# A nanobody against a Spirochaetia DUF4180 protein

The target, a DUF4180 domain-containing protein from Spirochaetia: MRFEIIERQGMSIARVKSHHVLIRDVDTALDLMADAYYQAKTRRLILDADAFDPRFFDLSTRLAGDILQKFVTYSVKLAIVGSFSQVTSKSLRDFIRESNQGTDIFFCNSDDEAVQRLAM

The starting binder, a nanobody: QVQLVESGGGLVQAGGSLRLACIASGRTSTVLAMAWFRQAPGKEREFVAAISVTGRRTYYGESVKGRFTISRDNAKNTVYLQMNRLKPEDTAVYFCAAISLAELENPDALEFNFWGQGTQVTVSS

In silico complex, binder last:
């Protein structure tokens, strides 16, 4: 796992690079937030959708809710980059739409979108 | 608020060992990491070691790597620093510190925001 630091509008954003699933549960999400704080010196993260256990995107598992609540509780802003315009599940589309209306957790289709949302 | 209380300091001969403990109390549910810092007379405070809330991430200052081990017992809200092969240069006041990210007013602030009172470690030659 590696952090690429992006500076935008006076803010540092960590783009997380990995060839492996990083977040499988609440504890692995907490580990990543600690690594970002200590190694990358930021509370603004960009992750690929592929960095999450696939069960994250199955809302019936409650995994997304449990994990994302920790990002909110710890005031860590997160952008997840993936092909979200192609999502066919109504419940997942509704969840993404509601999340994107907030200020903390964003589902984005590109890195440029993710950086723009986290820098605001 | 988080309160941090250190213990386990003392006088030890060079080559010896000590184990420091830091007990956390108060609003600990938002603590992301805990750390040890040290300050020798006339010097700036130096990072020693840190451990994540899960205990699965540990970080060490270069001068102590391989000699000191940080660990935690979440059931007791306690973080330990095992200090082995102590040198006179390790003589300092050792401070426990914590990061509670949810209690930072500035979301871009990156600092340990809670500190203990410190415990003295003296290593004689």
């Amino acid at each position: 796992m590696r952090f690429e630091i992006i500076e935008r509008q006076g803010m540092s954003i960590a783009r997380v690079k990995s060839h492996h699933v990083l977040i499988r549960d609440v504890d692995t999400a907490l580990d990543l937030m600690a690594d970002a704080y200590y190694q990358a010196k930021t509370r603004r993260l960009i992750l690929d959708a592929d960095a999450f256990d696939p069960r994250f995107f199955d809302l019936s598992t409650r995994l997304a809710g449990d994990i994302l609540q920790k990002f909110v509780t710890y005031s860590v802003k997160l952008a997840i980059v993936g092909s979200f315009s192609q999502v066919t599940s109504k419940s997942l589309r509704d969840f993404i739409r509601e999340s994107n209306q907030g200020t903390d957790i964003f589902f984005c289709n590109s890195d440029d979108e993710a950086v723009q949302r986290l820098a605001m | 608020q988080v309160q941090l209380v250190e213990s386990g300091g003392g006088l030890v001969q060079a080559g010896g060992s000590l184990r420091l403990a830091c007990i956390a109390s108060g609003r600990t549910s938002t603590v992301l990491a805990m750390a040890w810092f040290r300050q020798a007379p006339g010097k700036e405070r130096e990072f020693v070691a840190a451990i994540s809330v899960t205990g699965r991430r540990t970080y060490y200052g270069e001068s102590v790597k391989g000699r000191f081990t940080i660990s935690r017992d979440n059931a007791k809200n306690t973080v330990y620093l095992q200090m082995n092969r102590l040198k006179p240069e390790d003589t300092a006041v050792y401070f426990c510190a914590a990061i509670s990210l949810a209690e930072l007013e500035n979301p871009d602030a990156l600092e340990f925001n809670f500190w203990g009172q410190g415990t003295q470690v003296t290593v004689s030659s």

The site runs along a target helix, from acidic D31 and D35 to aromatic Y37 and Y38, and takes in nearby R43, R44 and Y74. Among the binder's loops, CDR1 lies by Y74, CDR2 faces the acids, and CDR3 meets Y37 and the arginines. Numbering is sequential along each chain, not by an antibody scheme. All structures and outcomes are computed predictions, untested by experiment.

## CDR3 and the acidic helix face

Is I to V at position 99, with L to I at 101, an upgrade? Yes, a predicted upgrade, and it becomes the baseline. In CDR3, V99 still rests against target Y37, while I101 keeps R43 and Y74 and adds S75. Binder Y59 gains a hydrogen bond to the target's A34 backbone. The reshaped side chains may seat the loop better here, but neither mutation is isolated.

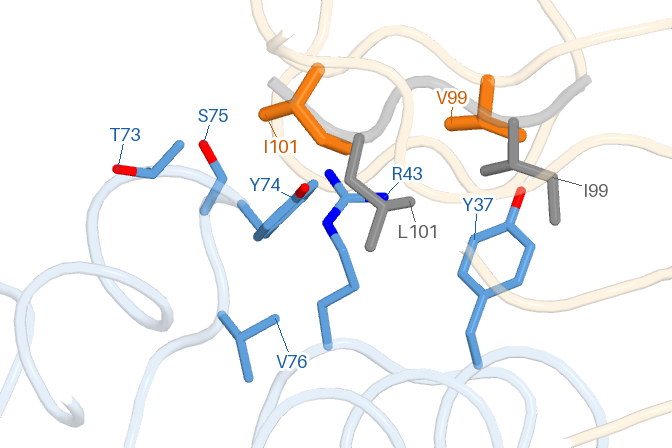
L to I at 101 and I to V at 99 near target Y37, R43 and Y74, with old side chains gray, new ones orange and target residues blue. The close-ups each come from a single predicted structure, whose polar contacts are dashed; only those that persist from model to model count as bonds in the text.

Is the variant with T to F at position 30 and R to D at 56 a stronger binder? No, it is predicted to be far weaker, with no reliable placement. T30 in CDR1 only grazes target Y74, but R56 in CDR2 forms a salt bridge with D31. An aspartate would plausibly repel that acid, though the bulky phenylalanine may also matter.

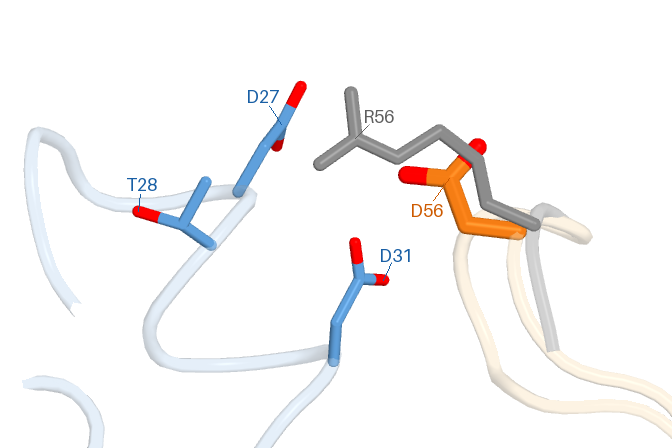
R to D at 56, laid onto the earlier design's pose, near target D27, T28 and D31.

Keep, cut or indifferent: A to L at position 35 with Y to L at 59? Cut; modelled binding worsens greatly, and the pose is uncertain. In the baseline, binder Y59 lies against target Y38 and hydrogen-bonds to A34 and D35, while binder A35 has no steady target contact. Losing the ring, crowding the nanobody's own fold, or both could be responsible.

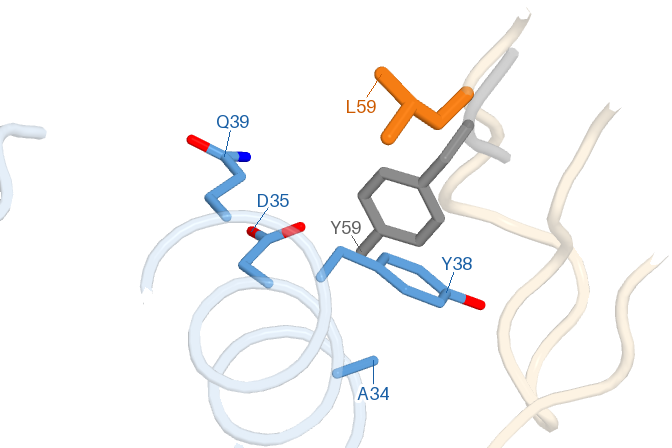
Y to L at 59 near target A34, D35 and Y38.

## Around target A34 and Y38

Is binding diminished by A to M at position 33? No, predicted binding is greatly enhanced, and this variant becomes the baseline. The CDR1 alanine touches only target Y38, whereas methionine also reaches A34. Binder F47 now meets Y38 in place of A50 and F112. The long, flexible, nonpolar side chain probably fills space that alanine leaves empty.

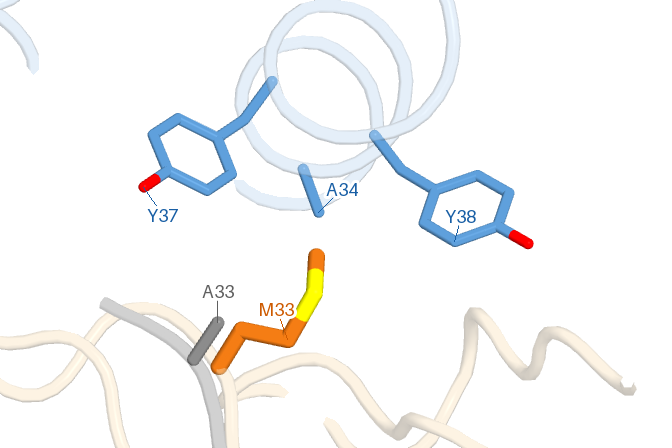
A to M at 33 near target A34, Y37 and Y38.

Would adopting V to I at position 53, Y to F at 59 and L to K at 110 improve the baseline? No, it is a predicted setback. I53 still touches target L30, and F59 keeps Y38 but cannot hydrogen-bond to D35. K110 leaves target Y37 for K41, a like charge, and binder R57 loses its salt bridge to D31. The cost cannot be assigned to one mutation.

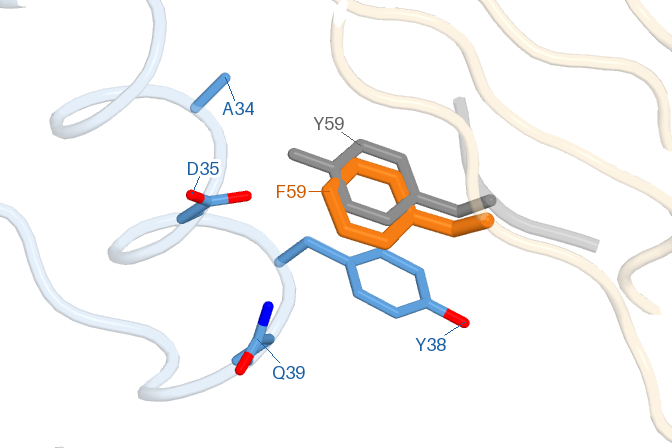
Y to F at 59 near target D35 and Y38.

Imagine the baseline with L to E at position 32, V to Y at 53 and R to L at 57. How would its affinity compare? Far lower, by prediction, and no dependable pose emerges. The mutations put charge where L32 meets target Y37 and Y74, add bulk beside target L30, and remove the arginine that pairs with D31 and D35. Any of these could hurt.

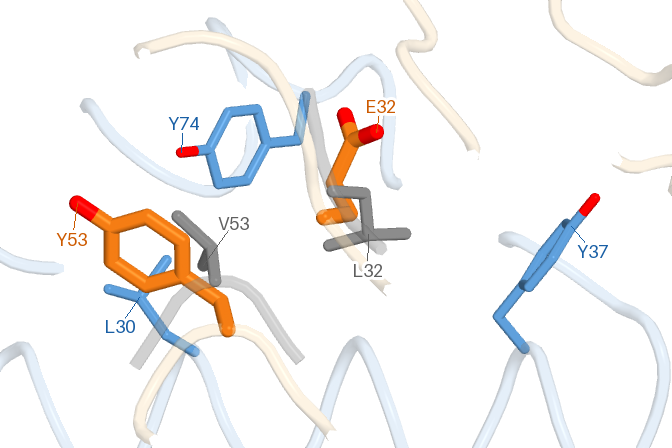
L to E at 32 and V to Y at 53 near target L30, Y37 and Y74.

Is S to W at position 52, with R to N at 57 and Y to R at 59, an upgrade? No, a predicted downgrade. W52 outreaches serine, lying against target D31, A34 and Y38 and hydrogen-bonding to D35, and R59 forms a salt bridge with D35. But N57 only brushes the acids that R57 holds. The new contacts apparently fail to repay those lost.

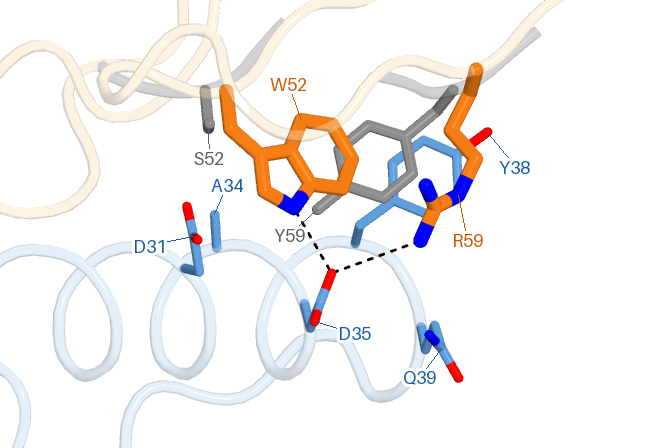
Y to R at 59 and S to W at 52 near target D31, D35 and Y38.

Is the variant with Y to V at position 59, A to Q at 102 and L to Y at 104 a stronger binder? No, it is modelled as much weaker. V59 still touches target Y38 but loses the hydrogen bonds to D35. In CDR3, neither new residue holds a steady contact, and target Y37 loses both L104 and its backbone bond from binder E111. The damage may span both loops.

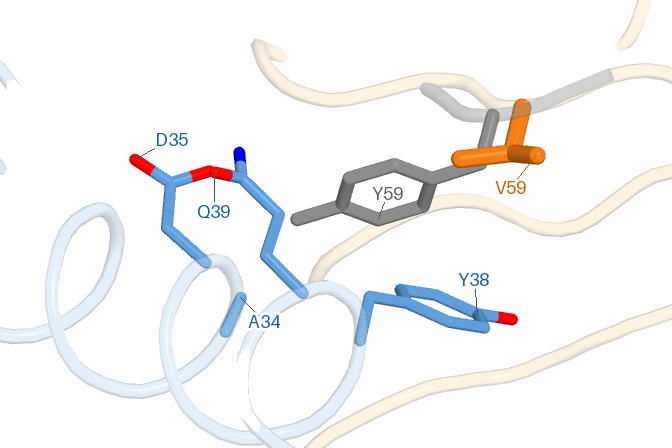
Y to V at 59 near target D35 and Y38.

What is the call on R to L at position 56 with Y to A at 59: keep, cut or indifferent? Cut; computed binding falls sharply, and the binder cannot be placed with confidence. Leucine cannot form a salt bridge with target D31, and alanine has no ring to lay against Y38, so CDR2 probably loses its grip at both places.

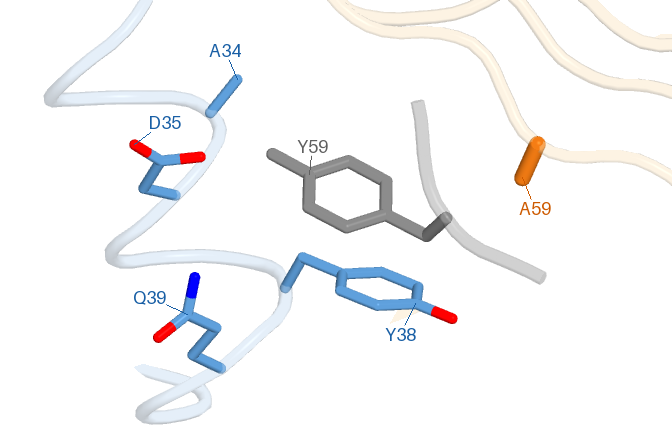
Y to A at 59 near target D35 and Y38.

## The charged patches

Is binding diminished by V to I at position 99, I to L at 101 and P to E at 107? No, it is predicted to be much enhanced, giving a new baseline. Positions 99 and 101 regain their starting residues: I99 stays on target Y37, and L101 lies against Y37 and R43, with a backbone hydrogen bond to R43. Where proline has no steady contact, E107 bonds to R43 through its backbone and forms a salt bridge with target R44. Matching charges is a likely benefit, though it is not separated from the reversions.

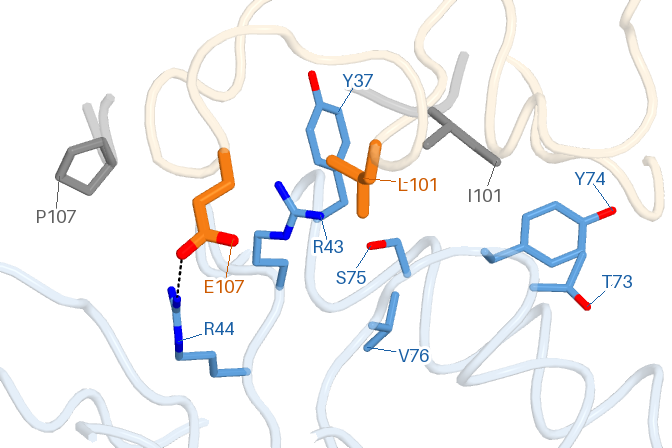
I to L at 101 and P to E at 107 near target Y37, R43 and R44.

Would adopting R to F at position 57 improve the baseline? No, it is a large predicted setback. Phenylalanine still lies against target D31 and D35, but the salt bridges vanish, as does binder Y59's bond to the D35 backbone. This lone mutation suggests that covering the acids is not enough: they need a positive partner.

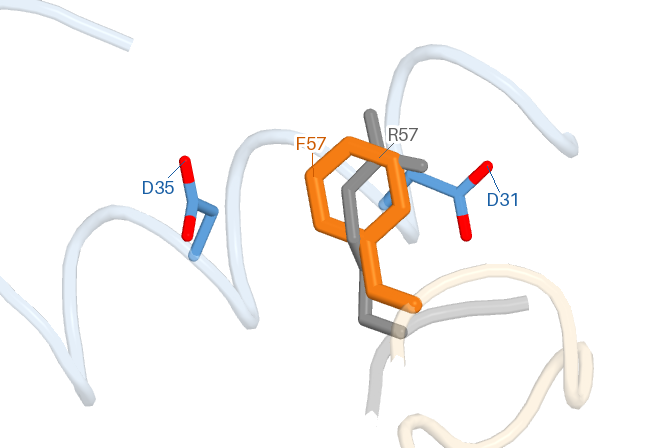
R to F at 57 near target D31 and D35.

Suppose the baseline carries R to E at position 56 and L to Q at 110. How would affinity compare? It is expected to be lower. E56 gives up the salt bridge with target D31 and hardly reaches it. Q110 gains a hydrogen bond to the target's T42 backbone but leaves R43, and binder D108 loses its salt bridge to R44. Poorer charge pairing at either patch could explain the result.

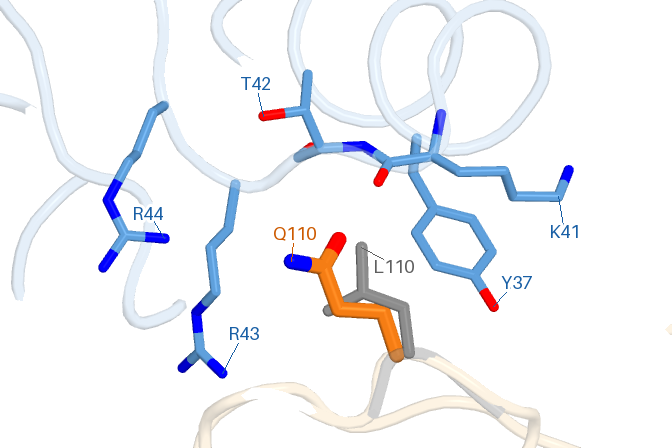
L to Q at 110 near target Y37, T42 and R43.

## Around target Y37 and Y74

Is S to K at position 29, with V to I at 31 and Y to F at 59, an upgrade? No, more of a predicted sidegrade, so the baseline stays. K29 keeps the backbone hydrogen bond to target Y74, and I31, like valine, only skims that ring. F59 keeps target Y38 while losing the bonds to D35, which suggests that the ring matters more than the hydroxyl.

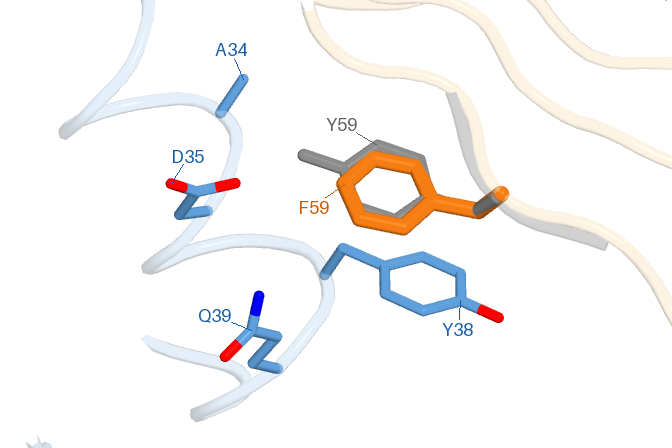
Y to F at 59 near target A34, D35 and Y38.

Does L to Y at position 32, with L to F at 101, make a stronger binder? No, a far weaker one is predicted. Y32 keeps leucine's contacts and adds hydrogen bonds to the target backbone at M33 and A34. F101 adds target Y74 but loses its backbone bond to R43, while binder S29 and T30 let go of Y74 and T73. The contacts alone do not explain so large a drop; the rings may be too bulky.

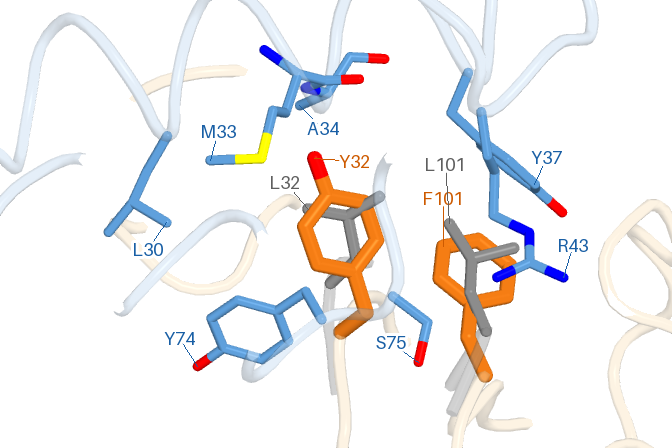
L to Y at 32 and L to F at 101 near target M33, Y37, R43 and Y74.

Keep, cut or indifferent: V to I at position 31 with L to I at 101? Cut; predicted binding is far worse. I31 gains a backbone bond to target Y74, but I101 trades Y37 for Y74 and loses its backbone bond to R43. Binder L32 also leaves target M33 and A34. Since I31 appears in an earlier neutral variant, suspicion falls on I101, which branches closer to the backbone than leucine. Its presence in the first improvement suggests that its effect depends on the surrounding residues.

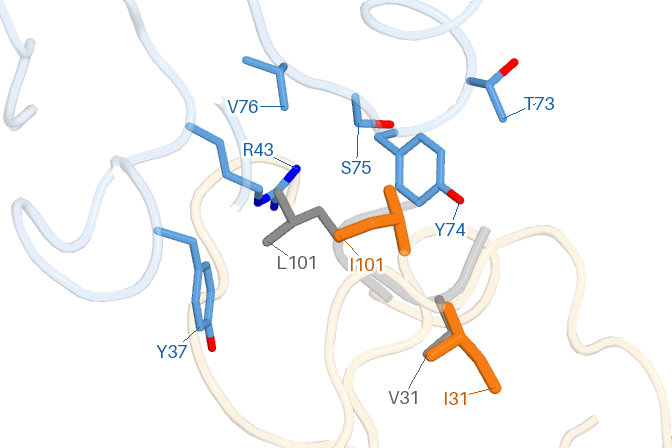
L to I at 101 and V to I at 31 near target Y37, R43 and Y74.

Is binding diminished by L to I at position 32, L to D at 101 and E to D at 111? Yes, greatly diminished in the prediction. I32 loses target M33 and A34, and D101 abandons Y37 and R43 to hydrogen-bond with S75. Position 111 has little contact to lose. Thinner nonpolar packing at 32 and 101 is the likely cause.

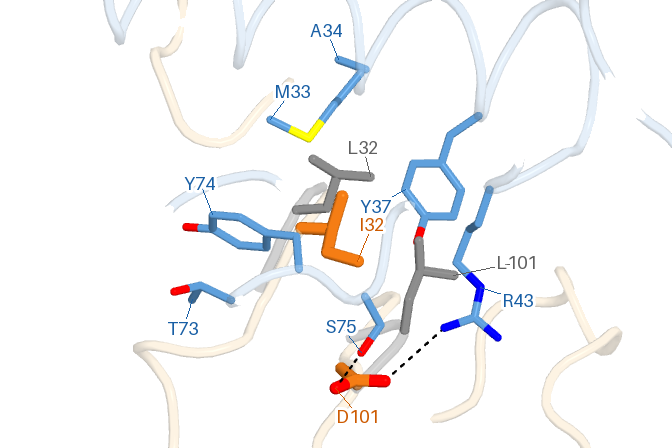
L to I at 32 and L to D at 101 near target M33, Y37, R43 and S75.

## The whole interface

The best design differs from the start by A to M at position 33 and P to E at 107, and is predicted to bind far better: QVQLVESGGGLVQAGGSLRLACIASGRTSTVLMMAWFRQAPGKEREFVAAISVTGRRTYYGESVKGRFTISRDNAKNTVYLQMNRLKPEDTAVYFCAAISLAELENEDALEFNFWGQGTQVTVSS

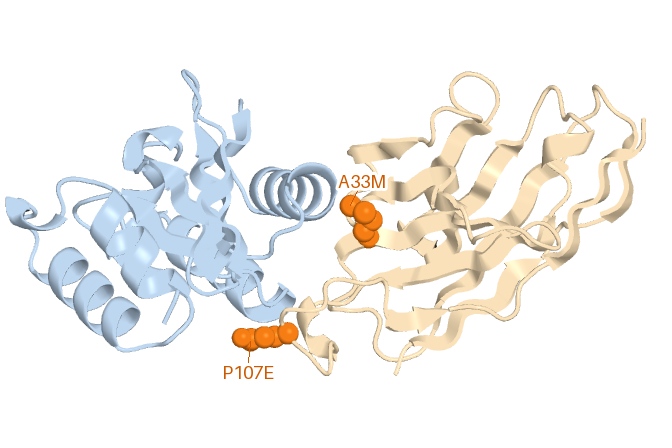
The final complex, with the target pale blue, the binder pale orange and side chains that differ from the start as orange spheres.

The predictions favor a nonpolar center flanked by matched charges. In the center, binder L32, M33, I99 and L101 cover the surface around target A34, Y37, Y38 and Y74. Methionine at 33 is the one gain shown in isolation, and leucine appears to suit 32 and 101 in this design. Position 59 seems to want an aromatic ring against target Y38, with the hydroxyl optional.

On one flank, the predictions favor arginines at 56 and, most clearly, 57, facing target D31 and D35. On the other, they favor acids at 107 and 108, facing target R44. They disfavor variants that remove those arginines, drop the ring at 59, or put aromatic or acidic side chains at 32 and 101, even when new contacts appear.